# Shaping a minibinder for a Chryseobacterium β-barrel protein

The target is an outer membrane protein β-barrel domain-containing protein from the Chryseobacterium group.

Target sequence: MKKILLASAIALFAGLNAQTTFGVKAGYALSKLNSSEGDFEFGGFEASLKSKSGFYIGGLVEHKFNNKFAVQGEVEYANLGGKAEVGIPGTGITLTEKMNLNRIVIPVSARYYATPELGIYAGPYVSFKTNNKAKFEVSGPNAGMVDPSGLKEGERYLEKELNDGLKSTDFGLFLGADYNVYKGLFVDARYSFGLTNMIKNPVDGETLKMNFFQLGIGYKFK

Starting binder sequence: EKKKKIKKLIKAAKSNLILLRIILIGVKPLAKGFKDKDSPIYSALESAIKELEELMKAVKAAR

Every structure and outcome here comes from computer prediction, and none has been measured in an assay.

## Binder helices 2 and 3 and their neighbors

The first variant puts serine in place of the binder's Ala48, which lies in helix 3 against the target's Phe45 and Pro89. The change likely leaves complex formation unaffected, by prediction. Serine touches the same residues and forms no hydrogen bond to the target, so its hydroxyl seems to add little. The starting design remains the running best.

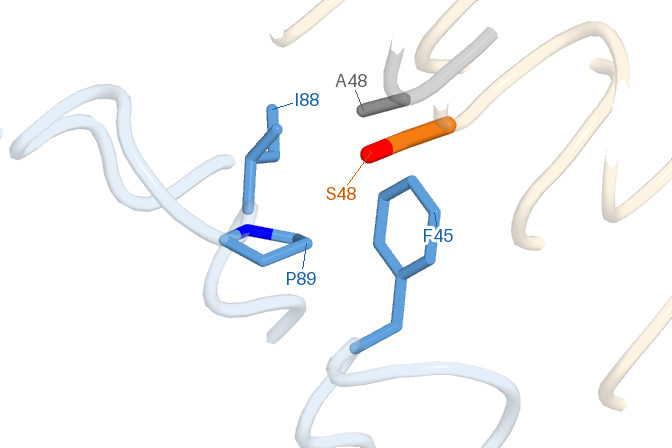
Serine in place of Ala48 beside target Phe45, Ile88 and Pro89, with the old side chain gray, the new one orange and target residues blue. Dashes in these pictures mark polar contacts in a single prediction; the text goes by what most predictions agree on, which may be fewer bonds.

Helix 2 next receives valine in place of Leu20, arginine in place of Ile22 and lysine in place of Ile25. Leu20 grazes the target's Phe40, Ile22 rests on its Leu158, and Ile25 lies across its Tyr157, Leu158 and Glu161. The predicted grip neither tightens nor loosens, and the changes are dropped. Val20 meets Phe40, Arg22 forms salt bridges with target Glu97 and Glu161, and Lys25 also pairs with Glu161. These charge pairs may merely offset the lost hydrophobic packing of Ile25.

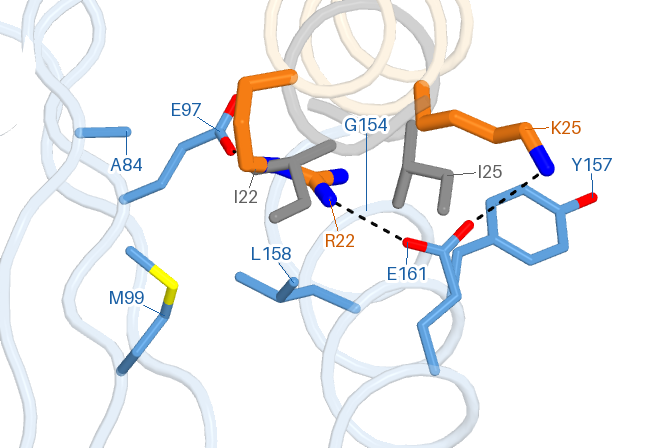
Arginine in place of Ile22 and lysine in place of Ile25, near target Glu97, Tyr157, Leu158 and Glu161.

Another variant has methionine in place of Leu9, aspartate in place of Lys35, phenylalanine in place of Leu52 and asparagine in place of Leu55. The leucines touch the target's Phe42 or Phe45, while Lys35, in the loop after helix 2, lies along its Gly144, Met145 and Asp147. Judged against the running best, the set confers diminished predicted binding and is discarded. The leucine replacements all reach Phe42, but Asp35 loses a hydrogen bond to Gly144 and brings negative charge close to Asp147. Repulsion is a plausible, though unisolated, cause.

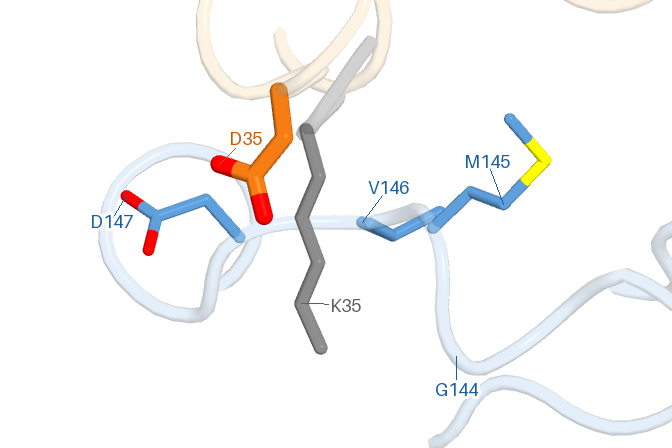
Aspartate in place of Lys35, beside target Gly144, Met145, Val146 and Asp147.

## Along helix 2

Arginine in place of Leu17 alters the start of helix 2, where leucine touches the target's Val203 and makes a backbone hydrogen bond to its Glu206. This variant's computed binding is stronger than that of the running best, which it replaces. Arginine keeps the Val203 contact, bonds to target Glu37 through the backbone, and takes over from binder Lys14 a salt bridge with target Asp204. A long, positively charged side chain probably suits these acidic loops.

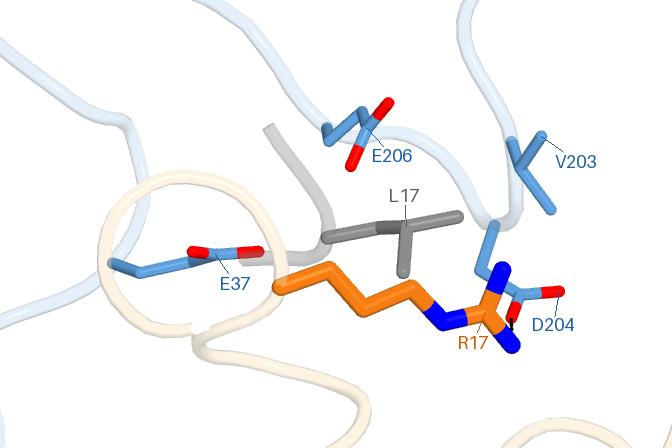
Arginine in place of Leu17, among target Glu37, Val203, Asp204 and Glu206.

Now comes proline in place of both Leu19 and Val27. Leu19 nestles among the target's Asp39, Phe40, Ala47 and Leu49, and Val27 touches its Ile88. When the pair is introduced into the running best, predicted binding is greatly weakened, and neither is kept. Pro19 retains only Phe40, and Pro27 shifts to target Phe45. Proline lacks the amide hydrogen needed for helical bonding, so distortion of helix 2 may compound the lost packing.

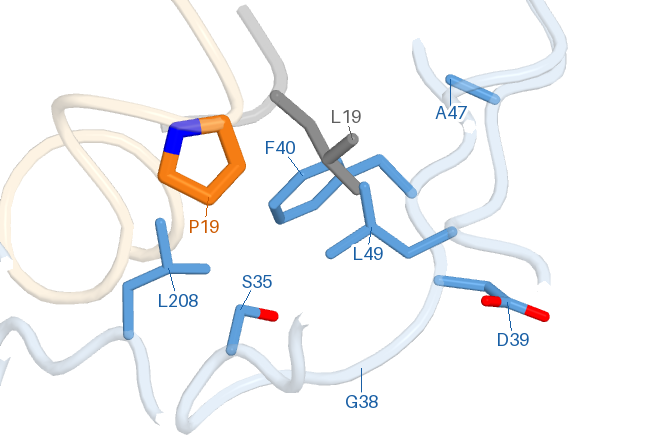
Proline in place of Leu19, near target Asp39, Phe40, Ala47 and Leu49.

The next variant carries alanine in place of Leu30, which contacts the target's Leu95 and Val146, and lysine in place of Ala44, which sits against its Gly90 from helix 3. Per the model, binding moves downward, so the running best stands. Ala30 only brushes target Val146 and Leu151, and Lys44 hardly meets Gly90. Alanine may be too short for its hydrophobic site, or lysine too bulky for a close approach.

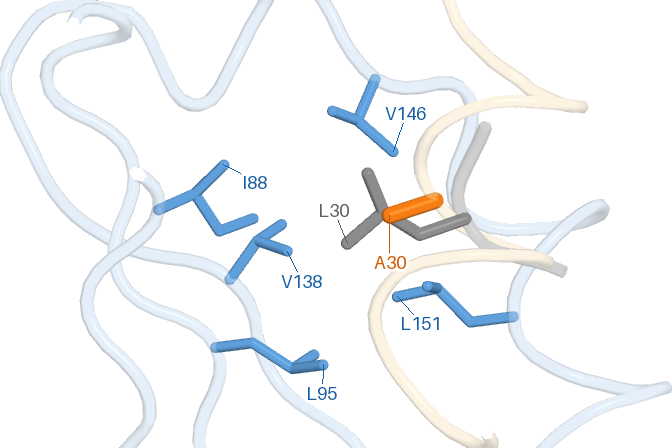
Alanine in place of Leu30, near target Leu95, Val138, Val146 and Leu151.

## The ends of helix 2 and the adjoining loops

Three changes follow: asparagine in place of Ser15, phenylalanine in place of Ile18 and asparagine in place of Gly33. Ser15 skims the target's Glu37, Ile18 lies against its Ile199, Glu206 and Leu208, and Gly33 shares a backbone hydrogen bond with its Asp147. Together they are predicted to favor complex formation, and all enter the running best. Phe18 spans the target's Leu162, Leu166, Ile199 and Leu208. Asn15 hydrogen-bonds to target Ser36 and Glu37, and Asn33 adds a bond to the backbone of target Gly150. Fuller hydrophobic packing and new polar contacts could both contribute.

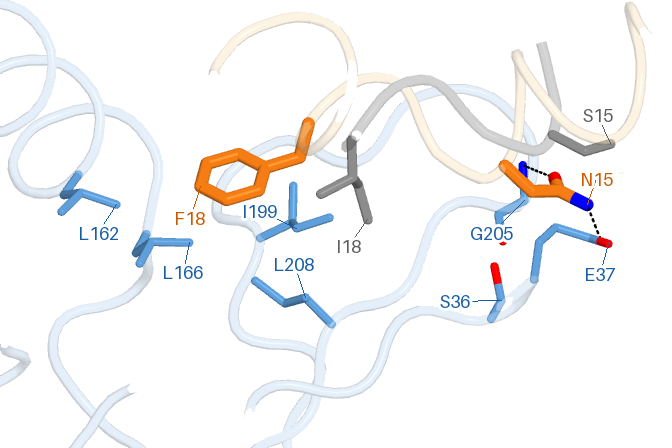
Phenylalanine in place of Ile18 and asparagine in place of Ser15, near target Ser36, Glu37, Leu162, Leu166, Ile199 and Leu208.

Tyrosine in place of Phe34 adds a hydroxyl to a loop residue resting on the target's Met145 and Val146. The modelled grip loosens, and the running best keeps phenylalanine. Tyrosine holds both contacts and reaches target Ile93, but binder Leu30, Ile41 and Ala44 lose touch with target Leu95, Met145 and Gly90, respectively. The larger side chain may unsettle this particular set of neighbors.

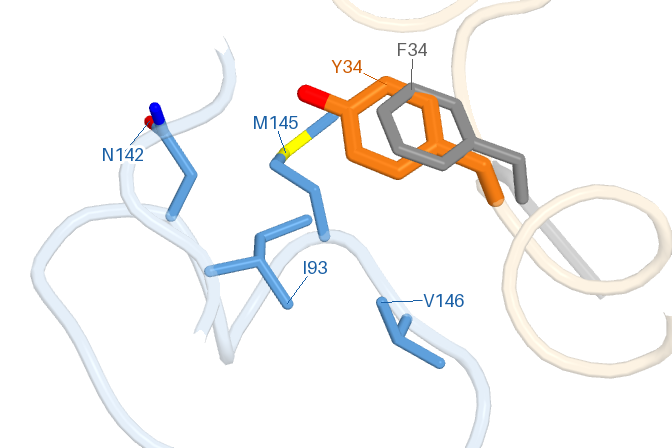
Tyrosine in place of Phe34, beside target Ile93, Asn142, Met145 and Val146.

Next are lysine in place of Leu19, now touching the target's Phe40, and lysine in place of the terminal Arg63, which touches its Val203. Against the running best, these confer diminished predicted binding and are set aside. Lys19 hydrogen-bonds to target Ser35 and Gly38, while binder Asn15 and Asn16 lose their bonds to target Ser36 and Ser35. Lys63 finds no lasting partner. Lys19 may simply displace existing bonds while bringing charge against Phe40 and target Leu49.

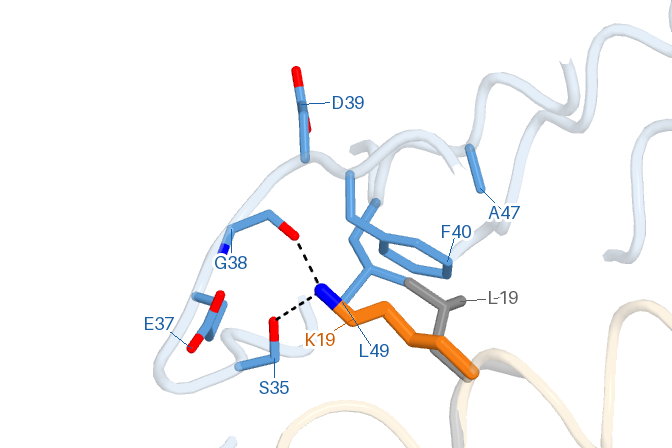
Lysine in place of Leu19, near target Ser35, Gly38, Phe40 and Leu49.

A further variant combines glutamate in place of Asn33, arginine in place of Lys35 and arginine in place of Leu45. Asn33 and Lys35 hydrogen-bond to the target backbone between Gly144 and Gly150, and Leu45 touches target Ile88. Its computed binding is far weaker than that of the running best, and it is rejected. The hydrogen bonds disappear, Glu33 sits near the like charge of target Asp147, and neither arginine stays in contact. Repulsion and lost packing together probably loosen this end of the interface.

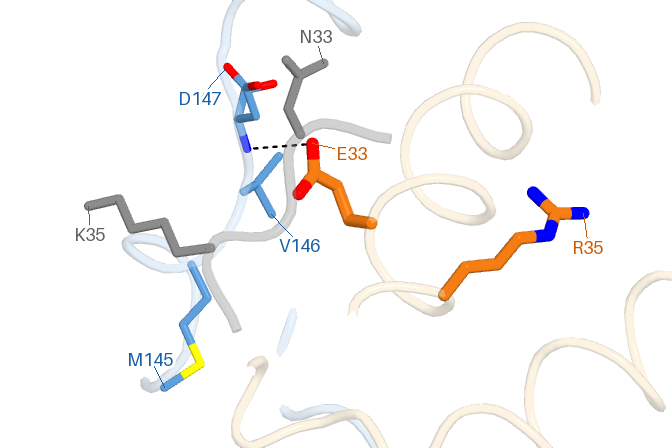
Glutamate in place of Asn33 and arginine in place of Lys35 near target Met145, Val146 and Asp147, with the old binder laid onto the new pose.

## The hydrophobic face and its edges

Here the changes are isoleucine in place of Leu20, tyrosine in place of Phe34, valine in place of Ile41 and phenylalanine in place of Glu51. On the target, Leu20 touches Phe40, Phe34 touches Met145 and Val146, Ile41 touches Thr91, Asn142 and Met145, and Glu51 scarcely reaches Phe42 and Gly43. When all are introduced, predicted binding is improved, giving a new running best.

Phe51 lies against target Phe42, Gly43 and Phe45, an apparently better match than glutamate, and Ile20 also meets Phe42. Tyr34 again reaches target Ile93, while Val41 retains only Thr91. Since tyrosine alone was unfavorable, either the smaller valine accommodates it or the other changes outweigh its cost.

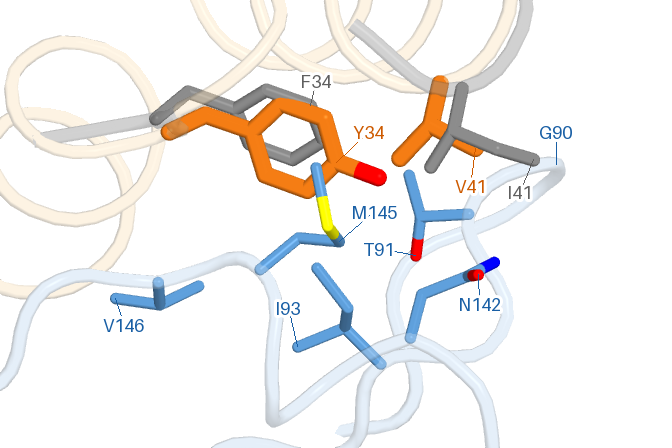
Tyrosine in place of Phe34 and valine in place of Ile41, near target Thr91, Ile93, Asn142, Met145 and Val146.

Lysine in place of Asn16 is then paired with valine in place of Leu30. Asn16 bonds to the target's Ser35 and touches its Glu37 and Phe40, while Leu30 contacts its Leu95, Val138 and Val146. Modelled binding moves upward, and both changes are carried forward. Lys16 trades the hydrogen bond for a salt bridge with Glu37, and Val30 settles against target Ile93. The charge pair may explain the gain, although valine might also fit better near the binder's Tyr34.

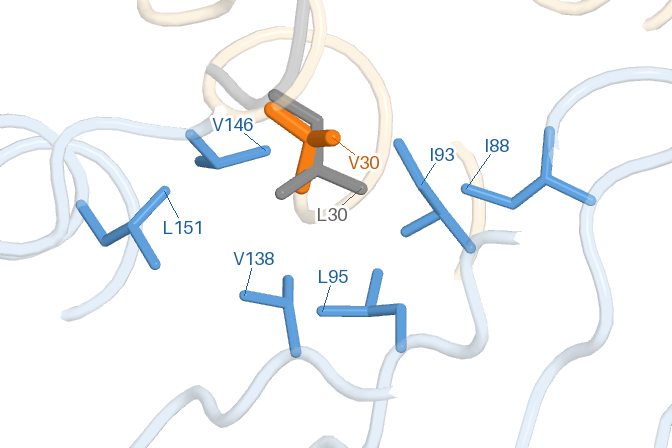
Valine in place of Leu30, near target Ile93, Leu95, Val138 and Val146.

## Facing the target's Glu161 and Glu206

The next set is glutamine in place of both Arg17 and Arg21, arginine in place of Leu52 and histidine in place of Arg63. Arg17, Arg21 and Arg63 form salt bridges with the target's Glu206, Glu161 and Asp204, respectively, and Leu52 touches its Phe42 and Phe45. The set is predicted to disfavor complex formation and is not adopted. Those salt bridges vanish, though Gln21 still hydrogen-bonds to Glu161, and Arg52 leaves the aromatic patch. Either kind of loss could be responsible.

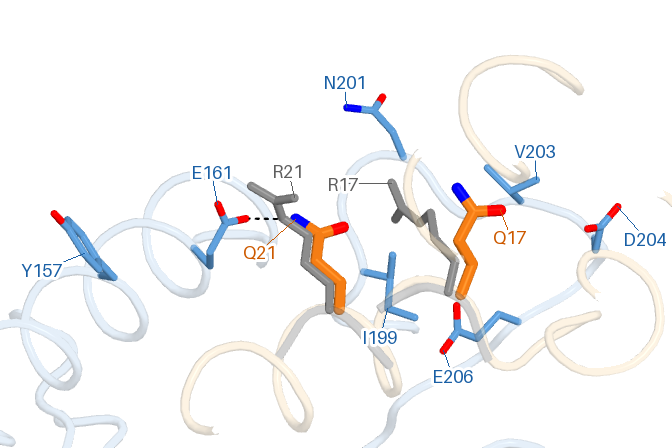
Glutamine in place of Arg17 and Arg21, near target Glu161, Val203, Asp204 and Glu206.

Tryptophan in place of Ile25 enlarges a side chain lying across the target's Tyr157, Leu158 and Glu161. The predicted grip loosens, so isoleucine stays. Trp25 touches only Tyr157, and binder Arg17 loses its salt bridge with target Glu206. The broad ring seems to fit this helical surface less well than a compact branched chain.

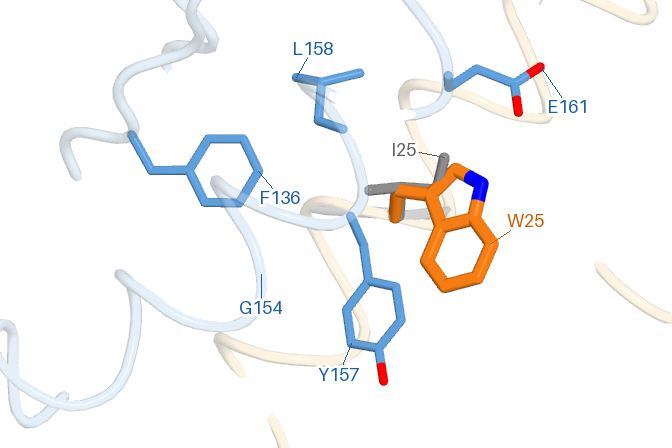
Tryptophan in place of Ile25, beside target Tyr157, Leu158 and Glu161.

Another variant has arginine in place of Phe18, leucine in place of Arg21, asparagine in place of Asp36 and isoleucine in place of Leu45. On the target, Phe18 contacts Gly165, Leu166, Ile199 and Leu208, Arg21 pairs with Glu161, Asp36 grazes Met145, and Leu45 touches Ile88, Thr91 and Ile93. The combination confers diminished computed binding, leaving the running best unchanged. Arg18 pairs with target Glu206 but abandons both leucines, Leu21 cannot form a salt bridge, and Ile45 keeps only Thr91. Asn36 remains peripheral. The new charge pair apparently cannot repay these losses.

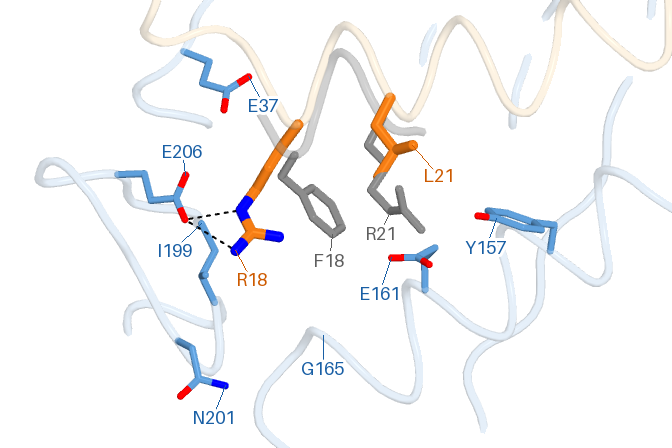
Arginine in place of Phe18 and leucine in place of Arg21, near target Glu161, Gly165, Ile199 and Glu206.

Tyrosine in place of Lys14, alanine in place of Phe18 and tyrosine in place of Arg21 are tested together. Lys14 touches the target's Asp204, Phe18 occupies the hydrophobic site around its Ile199, and Arg21 pairs with its Glu161. This variant's predicted binding is weaker than that of the running best, and it is dropped. Tyr14 and Tyr21 hydrogen-bond to Asp204 and target Tyr157, respectively, but Ala18 makes no lasting contact. The vacated site and the missing Glu161 salt bridge probably outweigh those bonds.

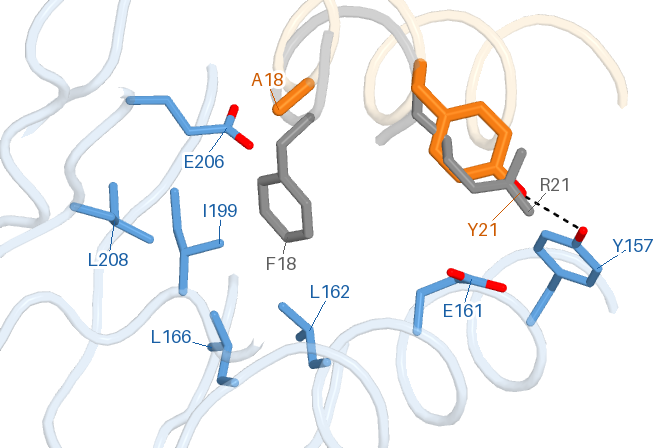
Alanine in place of Phe18 and tyrosine in place of Arg21, near target Tyr157, Glu161, Leu166, Ile199 and Leu208.

## What the target wants

The best design overall is the variant that introduced Lys16 and Val30. It also carries Asn15, Arg17, Phe18, Ile20, Asn33, Tyr34, Val41 and Phe51. Its predicted binding is far better than that of the start, and its interface is modelled with confidence.

Final binder sequence: EKKKKIKKLIKAAKNKRFLIRIILIGVKPVAKNYKDKDSPVYSALESAIKFLEELMKAVKAAR

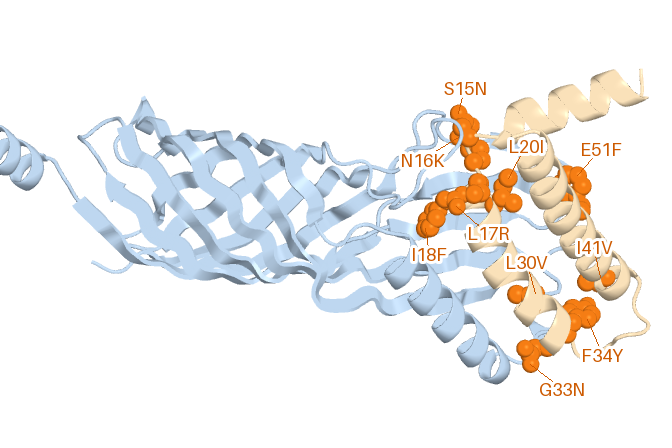
The final complex, with the target pale blue, the binder pale orange and side chains that differ from the start shown as orange spheres.

The predictions favor positive charge opposite the target's acidic residues: binder Lys16 at Glu37, Arg17 at Glu206, Arg21 at Glu161 and Arg63 at Asp204. Of these, only Arg17 is supported by a change made alone.

They also favor well-fitted hydrophobic side chains. Binder Phe18 occupies the site at target Leu166, Ile199 and Leu208, and binder Leu19 lies against target Phe40 and Leu49. The binder's Ile20, Phe51, Leu52 and Leu55 cover the target's Phe42 and Phe45 patch, its Ile25 suits target Tyr157 and Leu158, and its Val30, Tyr34 and Leu45 gather around target Ile93. Nearby, binder Asn33 and Lys35 hold the target backbone at Asp147 and Met145.

The predictions argue against proline within helix 2, acidic residues near target Asp147, tryptophan at binder position 25, and alanine or charged residues at binder positions 18, 19, 30, 45 and 52 where these were tried. Most of those warnings come from combined changes, and as Tyr34 shows, a change that is unfavorable alone can still belong to a favorable combination.